# Designing a minibinder against a Eubacteriales acetyltransferase

The binder covers a surface of this Eubacteriales acetyltransferase made mostly of loops, where aromatic and aliphatic side chains lie among lysines and exposed backbone.

Target sequence: MILDRCGNNVNICNMSSFSTRVETGNNSGIGYKAKITGPCTIGDNVIMGPEVYVFTKNHIIDDVNIPIKYQGSTEDKRVYIGNDCWIGCRAMLMPGVKIGKGAVVGAGAVVTKDVPDFAVVCGGYQLRF

Starting binder, 63 residues: MERVKVKARDIEHLYLQVQIADKFLDQNGIPAVMGIDEDGNLVIFLRPQDAERVRQWAERVLN

Predicted complex (target, then binder):
């Protein structure tokens, strides 16, 4: 696997699987057993836990009378992870989402919408109140 | 907050479940948070008034 762009001091952990259209900035990492299925831009100083999943295509699910596996998929929608983010283990990032700079994505979080700069998104493990 | 747990067979199934659930929740205006538990299953966190409706839907559609 080949990164499109790779900054300095980048750590790519064992067993990771990623597209050739992944870019990383400086001082960032792709975690153990991470799965990145398509184009993804990872900024500087990103901490990524194990088993982070990034998907860049959606199944087409427009016709309820046809099984989803036969309806195809959309074009790739690049996922963006801003500078200084912490992406928790087993987080799932859905196609086209933009993770703002300094955001924290909790372990097991399922991110279907853009995350504002410096926001915290709760995961399945970490939801407390 | 109430929890609706949906068993996933594998990561491919889970990804599809998330896509379908996100669409349903948005179309029906149901506020929710989704996550993945320690066993790799989908968990949907919902207001108590929405939980049974979503649970019954998920049992028909996501399983």
């Amino acid at each position: 696997m080949i990164l499109d762009r790779c900054g300095n001091n980048v750590n790519i952990c064992n067993m990771s699987s990623f597209s050739t259209r992944v870019e990383t900035g400086n001082n960032s990492g792709i975690g153990y057993k991470a799965k990145i299925t398509g184009p993804c831009t990872i900024g500087d100083n990103v901490i990524m836990g194990p088993e982070v999943y990034v998907f860049t295509k959606n199944h087409i699910i427009d016709d309820v009378n046809i099984p989803i596996k036969y309806q195809g998929s959309t074009e790739d929608k690049r996922v963006y992870i801003g500078n200084d983010c912490w992406i928790g283990c087993r987080a799932m990032l859905m196609p086209g989402v933009k993770i703002g700079k300094g955001a924290v994505v909790g372990a097991g979080a399922v991110v279907t919408k853009d995350v504002p700069d410096f926001a915290v998104v709760c995961g399945g493990y970490q939801l407390r109140f | 907050m109430e929890r609706v747990k949906v068993k996933a067979r594998d990561i491919e199934h889970l990804y599809l479940q998330v896509q379908i659930a996100d669409k349903f929740l948005d179309q029906n205006g149901i506020p929710a948070v989704m996550g993945i538990d320690e066993d790799g299953n989908l968990v949907i966190f919902l207001r108590p008034q929405d939980a049974e409706r979503v649970r019954q839907w998920a049992e028909r559609v996501l399983n």

All structures and changes in binding described here come from computation, and none has been checked by measurement. Each candidate is made from, and compared with, the best design so far, called the reference.

Candidate 1. Binder L14, in helix 1, touches target M92, while binder I36, in strand 2, rests on target M92, G108 and V110. Is L14I+I36Y positive, negative or null for affinity?

Prediction: Negative, most likely. Both new residues still touch target M92, and binder Y36 hydrogen-bonds to the target R90 backbone, but binder I11, V18 and Q19 lose some packing. The pair may unsettle helix 1.

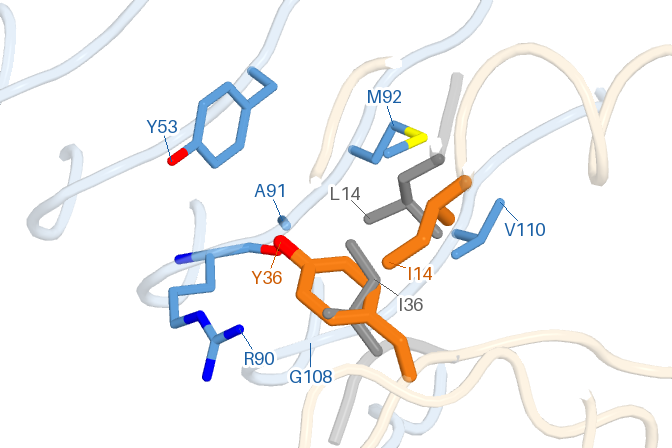
L14I+I36Y, with old side chains in gray, new ones in orange, and target residues including R90, M92 and V110 in blue. In every panel, a dashed line is a polar contact in that particular model; the description keeps to bonds found in a majority of the models.

Candidate 2. Binder D22, in helix 1, hydrogen-bonds to target T112 and forms a salt bridge with target K113; binder I36 lies against target M92, G108 and V110. Is D22E+I36T enhancing, neutral or detrimental to affinity?

Prediction: Detrimental. The binder cannot be placed reliably, so there are no new contacts to interpret, and either mutation could be responsible.

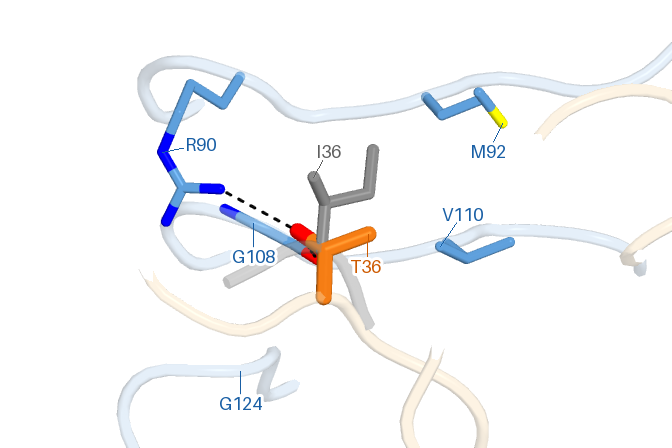
I36T beside target M92, G108 and V110.

Candidate 3. Binder E12, in helix 1, forms a salt bridge with target K35. Would swapping the reference for the E12Y variant improve binding?

Prediction: Yes, an improvement, and this becomes the reference. Binder Y12 hydrogen-bonds to target K35 and lies against both it and target F55, while binder Q19 gains hydrogen bonds to target K57, N58 and H59. The ring probably adds buried surface while preserving a polar link to the lysine.

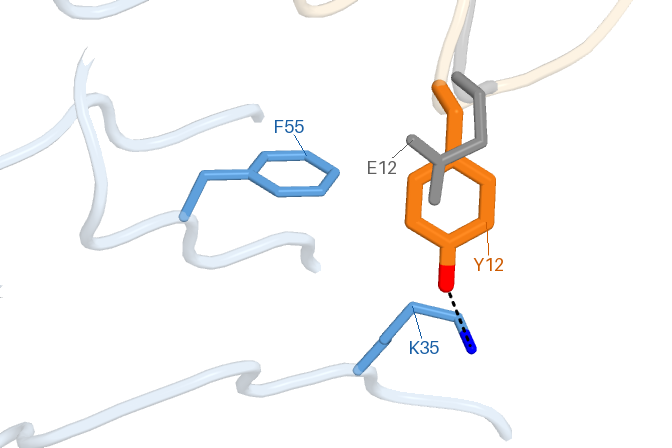
E12Y with target K35 and F55.

Candidate 4. Binder R60, in helix 2, only grazes target N65 and P67. Can I order R60Q without worrying about losing binding?

Prediction: Yes, binding should hold about steady, and the reference stays. Binder Q60 brushes target P67, probably too lightly to matter. Binder Y12 loses its contacts with target K35 at no evident cost.

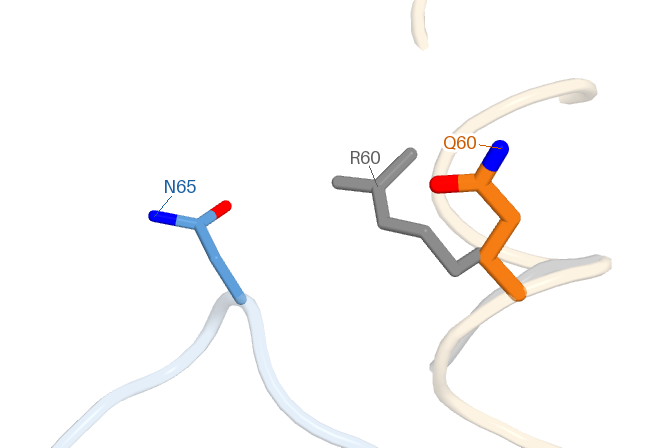
R60Q near target N65.

Candidate 5. Binder K23, in helix 1, lies along target I61 and V64 and hydrogen-bonds to the backbone of that isoleucine. K23F: keep or toss?

Prediction: Toss; binding worsens. Binder F23 finds no lasting contact, and binder Q19 loses hydrogen bonds to target K57, N58 and H59. Phenylalanine cannot replace the lysine's hydrogen bond, which may help seat this target loop.

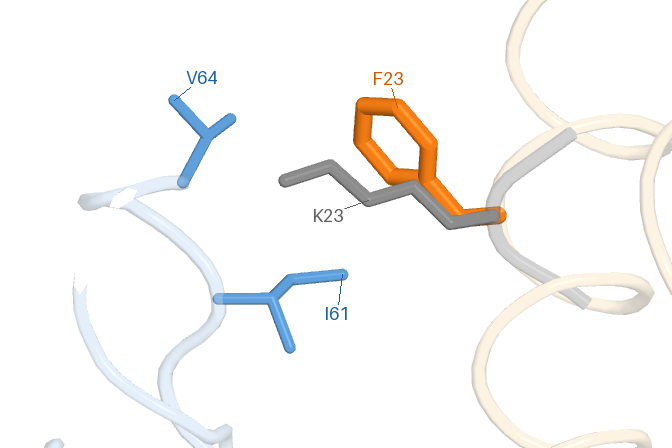
K23F beside target I61 and V64.

Candidate 6. K23Y replaces the same binder lysine at target I61 and V64. Does it rate as positive, negative or null for affinity?

Prediction: Negative, most likely. Binder Y23 touches target I61 without bonding to its backbone, and binder Q19 loses the same hydrogen bonds. Both aromatic results suggest that a slender, flexible donor fits better here.

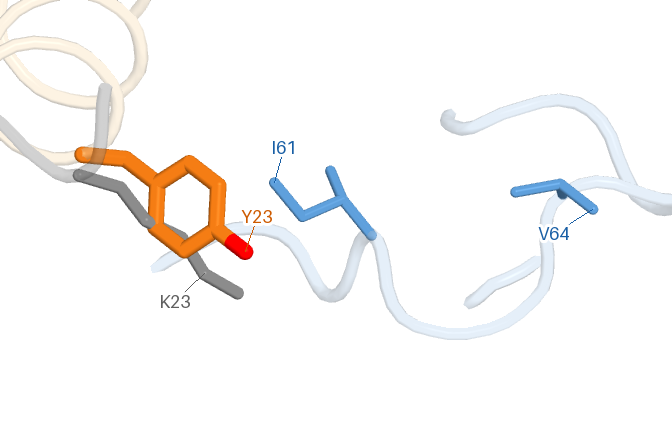
K23Y beside target I61 and V64.

Candidate 7. Binder I11, in helix 1, nestles against target Y53, F55 and M92. How would you classify I11T for affinity: enhancing, neutral or detrimental?

Prediction: Detrimental. Binder T11 retains only target Y53, and binder Y12 trades target K35 and F55 for a hydrogen bond to target H59. Threonine is probably too small and polar for this hydrophobic patch.

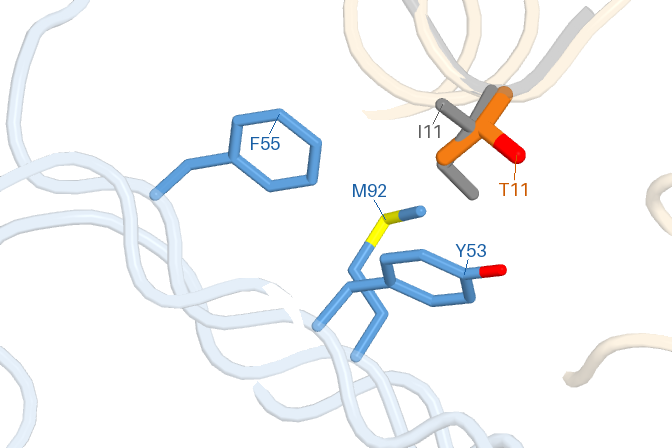
I11T with target Y53, F55 and M92.

Candidate 8. Binder I36 covers target M92, G108 and V110, while binder L62, in a loop, skims target I68. Would I36V+L62Y bind better than the reference?

Prediction: No, a setback. Binder V36 keeps only target G108, binder Y62 has no stable partner, and binder V61 loses its backbone hydrogen bond with target I68. Either reduced strand packing or a disturbed tail could explain the result.

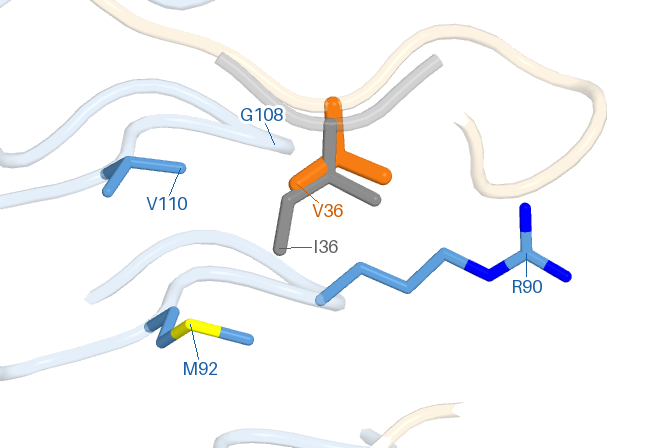
I36V with target M92, G108 and V110.

Candidate 9. Binder I20, in helix 1, meets target I61, V64 and I68. Binder loop residue E38 touches target Y125 and bonds through its backbone to target R90. Can I order I20Y+E38T without risking binding?

Prediction: No, binding likely drops. Binder T38 preserves the glutamate's contacts, but binder Y20 misses target V64 and binder L16 leaves target I68. The ring may fit poorly, though its effect is not isolated.

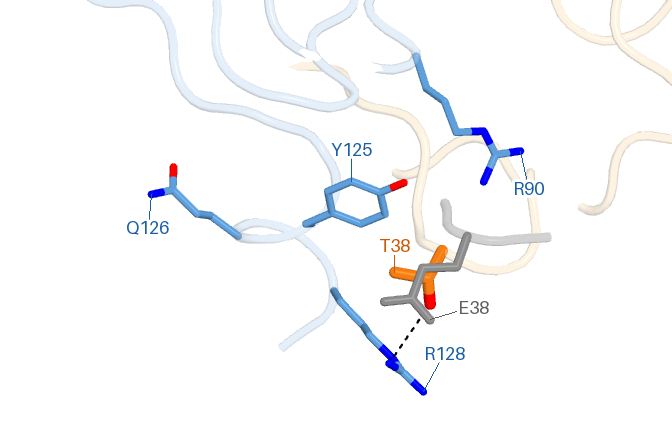
E38T near target R90 and Y125.

Candidate 10. Binder Y15, in helix 1, contacts target F55, H59 and M94 and hydrogen-bonds to the target K57 backbone. Y15T: keep or toss, binding-wise?

Prediction: Toss; binding weakens. Binder T15 touches target F55 and M92, while binder Y12 and Q19 lose contacts. Threonine seems to give up the tyrosine's interactions without supplying a polar replacement.

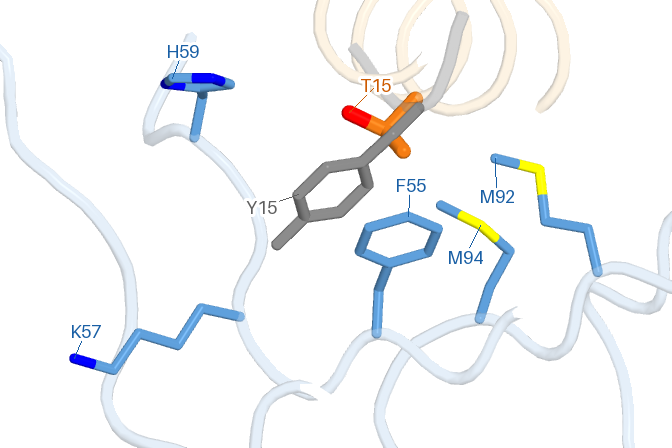
Y15T among target F55, K57, H59, M92 and M94.

Candidate 11. Y15D replaces the same binder tyrosine at target F55, K57, H59 and M94. Is it positive, negative or null for affinity?

Prediction: Positive, most likely, and Y15D joins E12Y in the reference. Binder D15 still touches target F55 and hydrogen-bonds to target H59, while binder V18 regains target M92. A short carboxylate may suit the histidine well enough to outweigh the hydrogen bonds that binder Q19 loses.

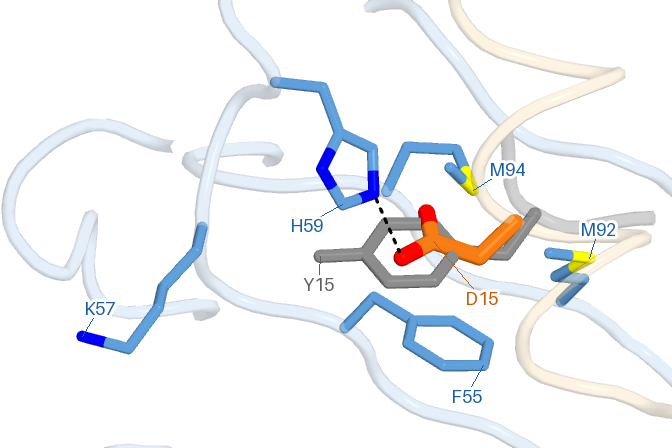
Y15D among target F55, K57, H59, M92 and M94.

Candidate 12. Binder L14 leans on target M92 from within helix 1. Is L14P enhancing, neutral or detrimental to affinity?

Prediction: Strongly detrimental. No dependable bound arrangement emerges. Proline lacks the amide hydrogen that a helix needs, so it probably distorts the main binding helix.

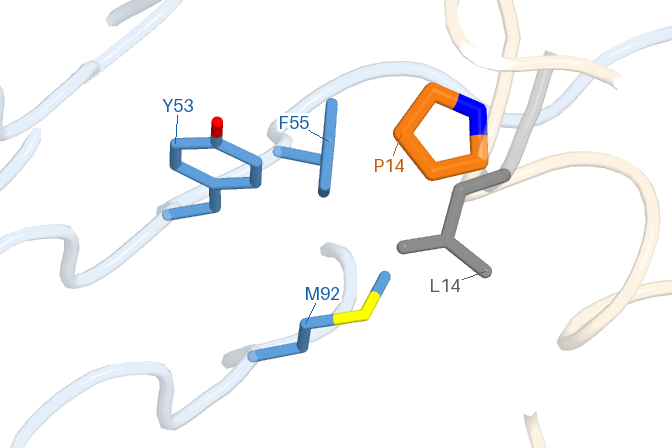
L14P near target Y53, F55 and M92.

Candidate 13. Binder E38 contacts target R90 and Y125, and binder W57, in helix 2, hydrogen-bonds to the target V64 backbone. Would switching to E38R+W57H improve binding?

Prediction: No, a setback. Binder R38 keeps the same contacts, but binder H57 makes no persistent ones. Binder K23 and F24 leave target V64, and binder R60 loses its hydrogen bond to target N65. Removing the tryptophan is the likelier cause, although neither mutation is tested alone.

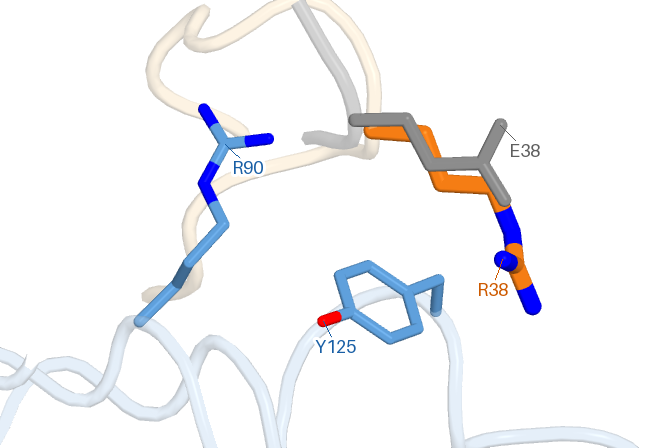
E38R with target R90 and Y125.

Candidate 14. Binder I20 now touches target I61 and I68, and binder V33, in strand 2, touches target L127. Can I order I20M+V33S without losing binding?

Prediction: Yes, binding should improve, and both mutations enter the reference. Binder M20 spans target I61, V64 and I68, while binder S33 merely brushes target G124. Flexible methionine may fill this hydrophobic loop better, but the credit belongs to the pair.

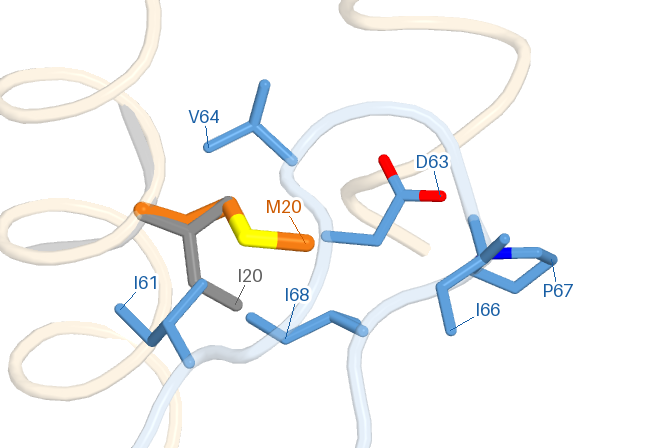
I20M against target I61, V64 and I68.

Candidate 15. Binder L62, near the chain's end, makes only glancing contact with target I68. L62R: keep or toss?

Prediction: Toss; binding worsens greatly. Binder R62 has no consistent target partner, and binder M20, K23 and F24 all lose target V64. These distant losses suggest that the leucine supports the binder's own packing.

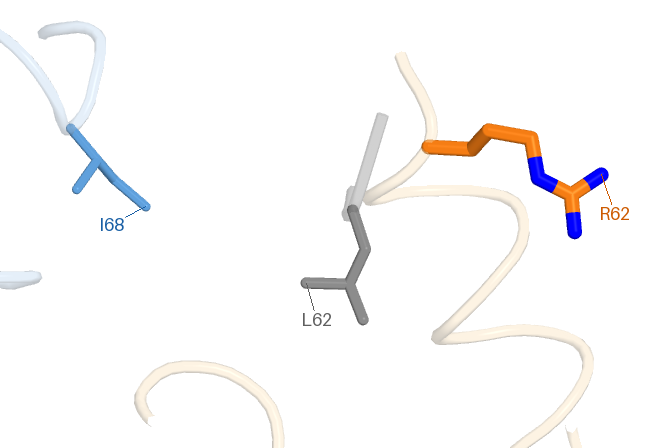
L62R near target I68.

Candidate 16. Binder D15 sits against target F55 and H59, hydrogen-bonding to the latter. Does the reversion D15Y rate as positive, negative or null for affinity?

Prediction: Negative, most likely. Binder Y15 recovers target M94 and the target K57 backbone, and binder Q19 regains hydrogen bonds, but binder V18 loses target M92. The aspartate's bond to histidine may be worth more than the ring's broader reach.

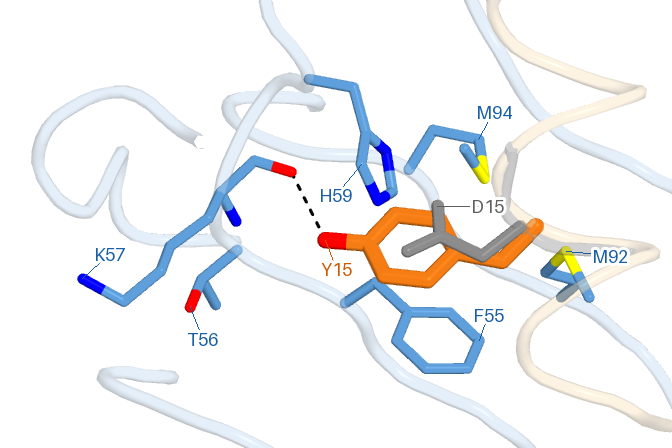
D15Y among target F55, K57, H59 and M94.

Candidate 17. Binder D15 engages target F55 and H59, while binder E38 now scarcely reaches target R90. Is D15E+E38A enhancing, neutral or detrimental to affinity?

Prediction: Strongly detrimental. Binder E15 keeps target F55 and the hydrogen bond to target H59, and binder A38 remains marginal. However, binder V18 loses target M92, and binder Q19 loses target K57 and M94. The longer acid may displace the helix, though it is not tested alone and the contacts do not fully explain so large a drop.

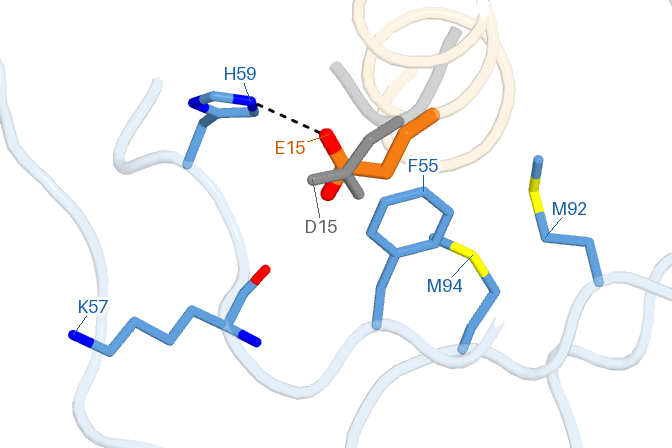
D15E among target F55, K57, H59, M92 and M94.

The best design is candidate 14, carrying E12Y+Y15D+I20M+V33S. It is predicted to bind far better than the start, with a confidently modelled interface.

Final sequence: MERVKVKARDIYHLDLQVQMADKFLDQNGIPASMGIDEDGNLVIFLRPQDAERVRQWAERVLN

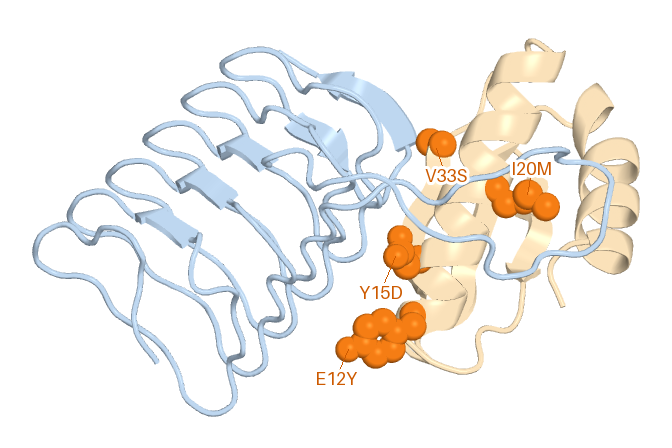
The final complex, with the target in pale blue, the binder in pale orange, and side chains that differ from the start as orange spheres.

What does this target want from a binder? The predictions favor an unbroken helix with hydrophobic binder I11, L14 and V18 over target Y53, F55, M92 and M94. Beside them, they favor tyrosine at binder position 12 against target F55, and a short aspartate at binder position 15 for target H59. Along the target loop from K57 to I68, the preferred design has polar binder Q19, flexible hydrophobic M20 (introduced with S33), and the hydrogen-bond donors K23 and W57. It also retains the acidic binder D22 and D26 at target K113, and backbone pairing of binder M34 and I36 with target V110 and G108.

In the binder, the predictions disfavor proline at 14, threonine at 11 or 15, phenylalanine or tyrosine at 23, and arginine at 62. Replacing binder I36 or W57, or placing glutamate at 15 or tyrosine at 20, also looks unfavorable, though that evidence comes only from paired mutations.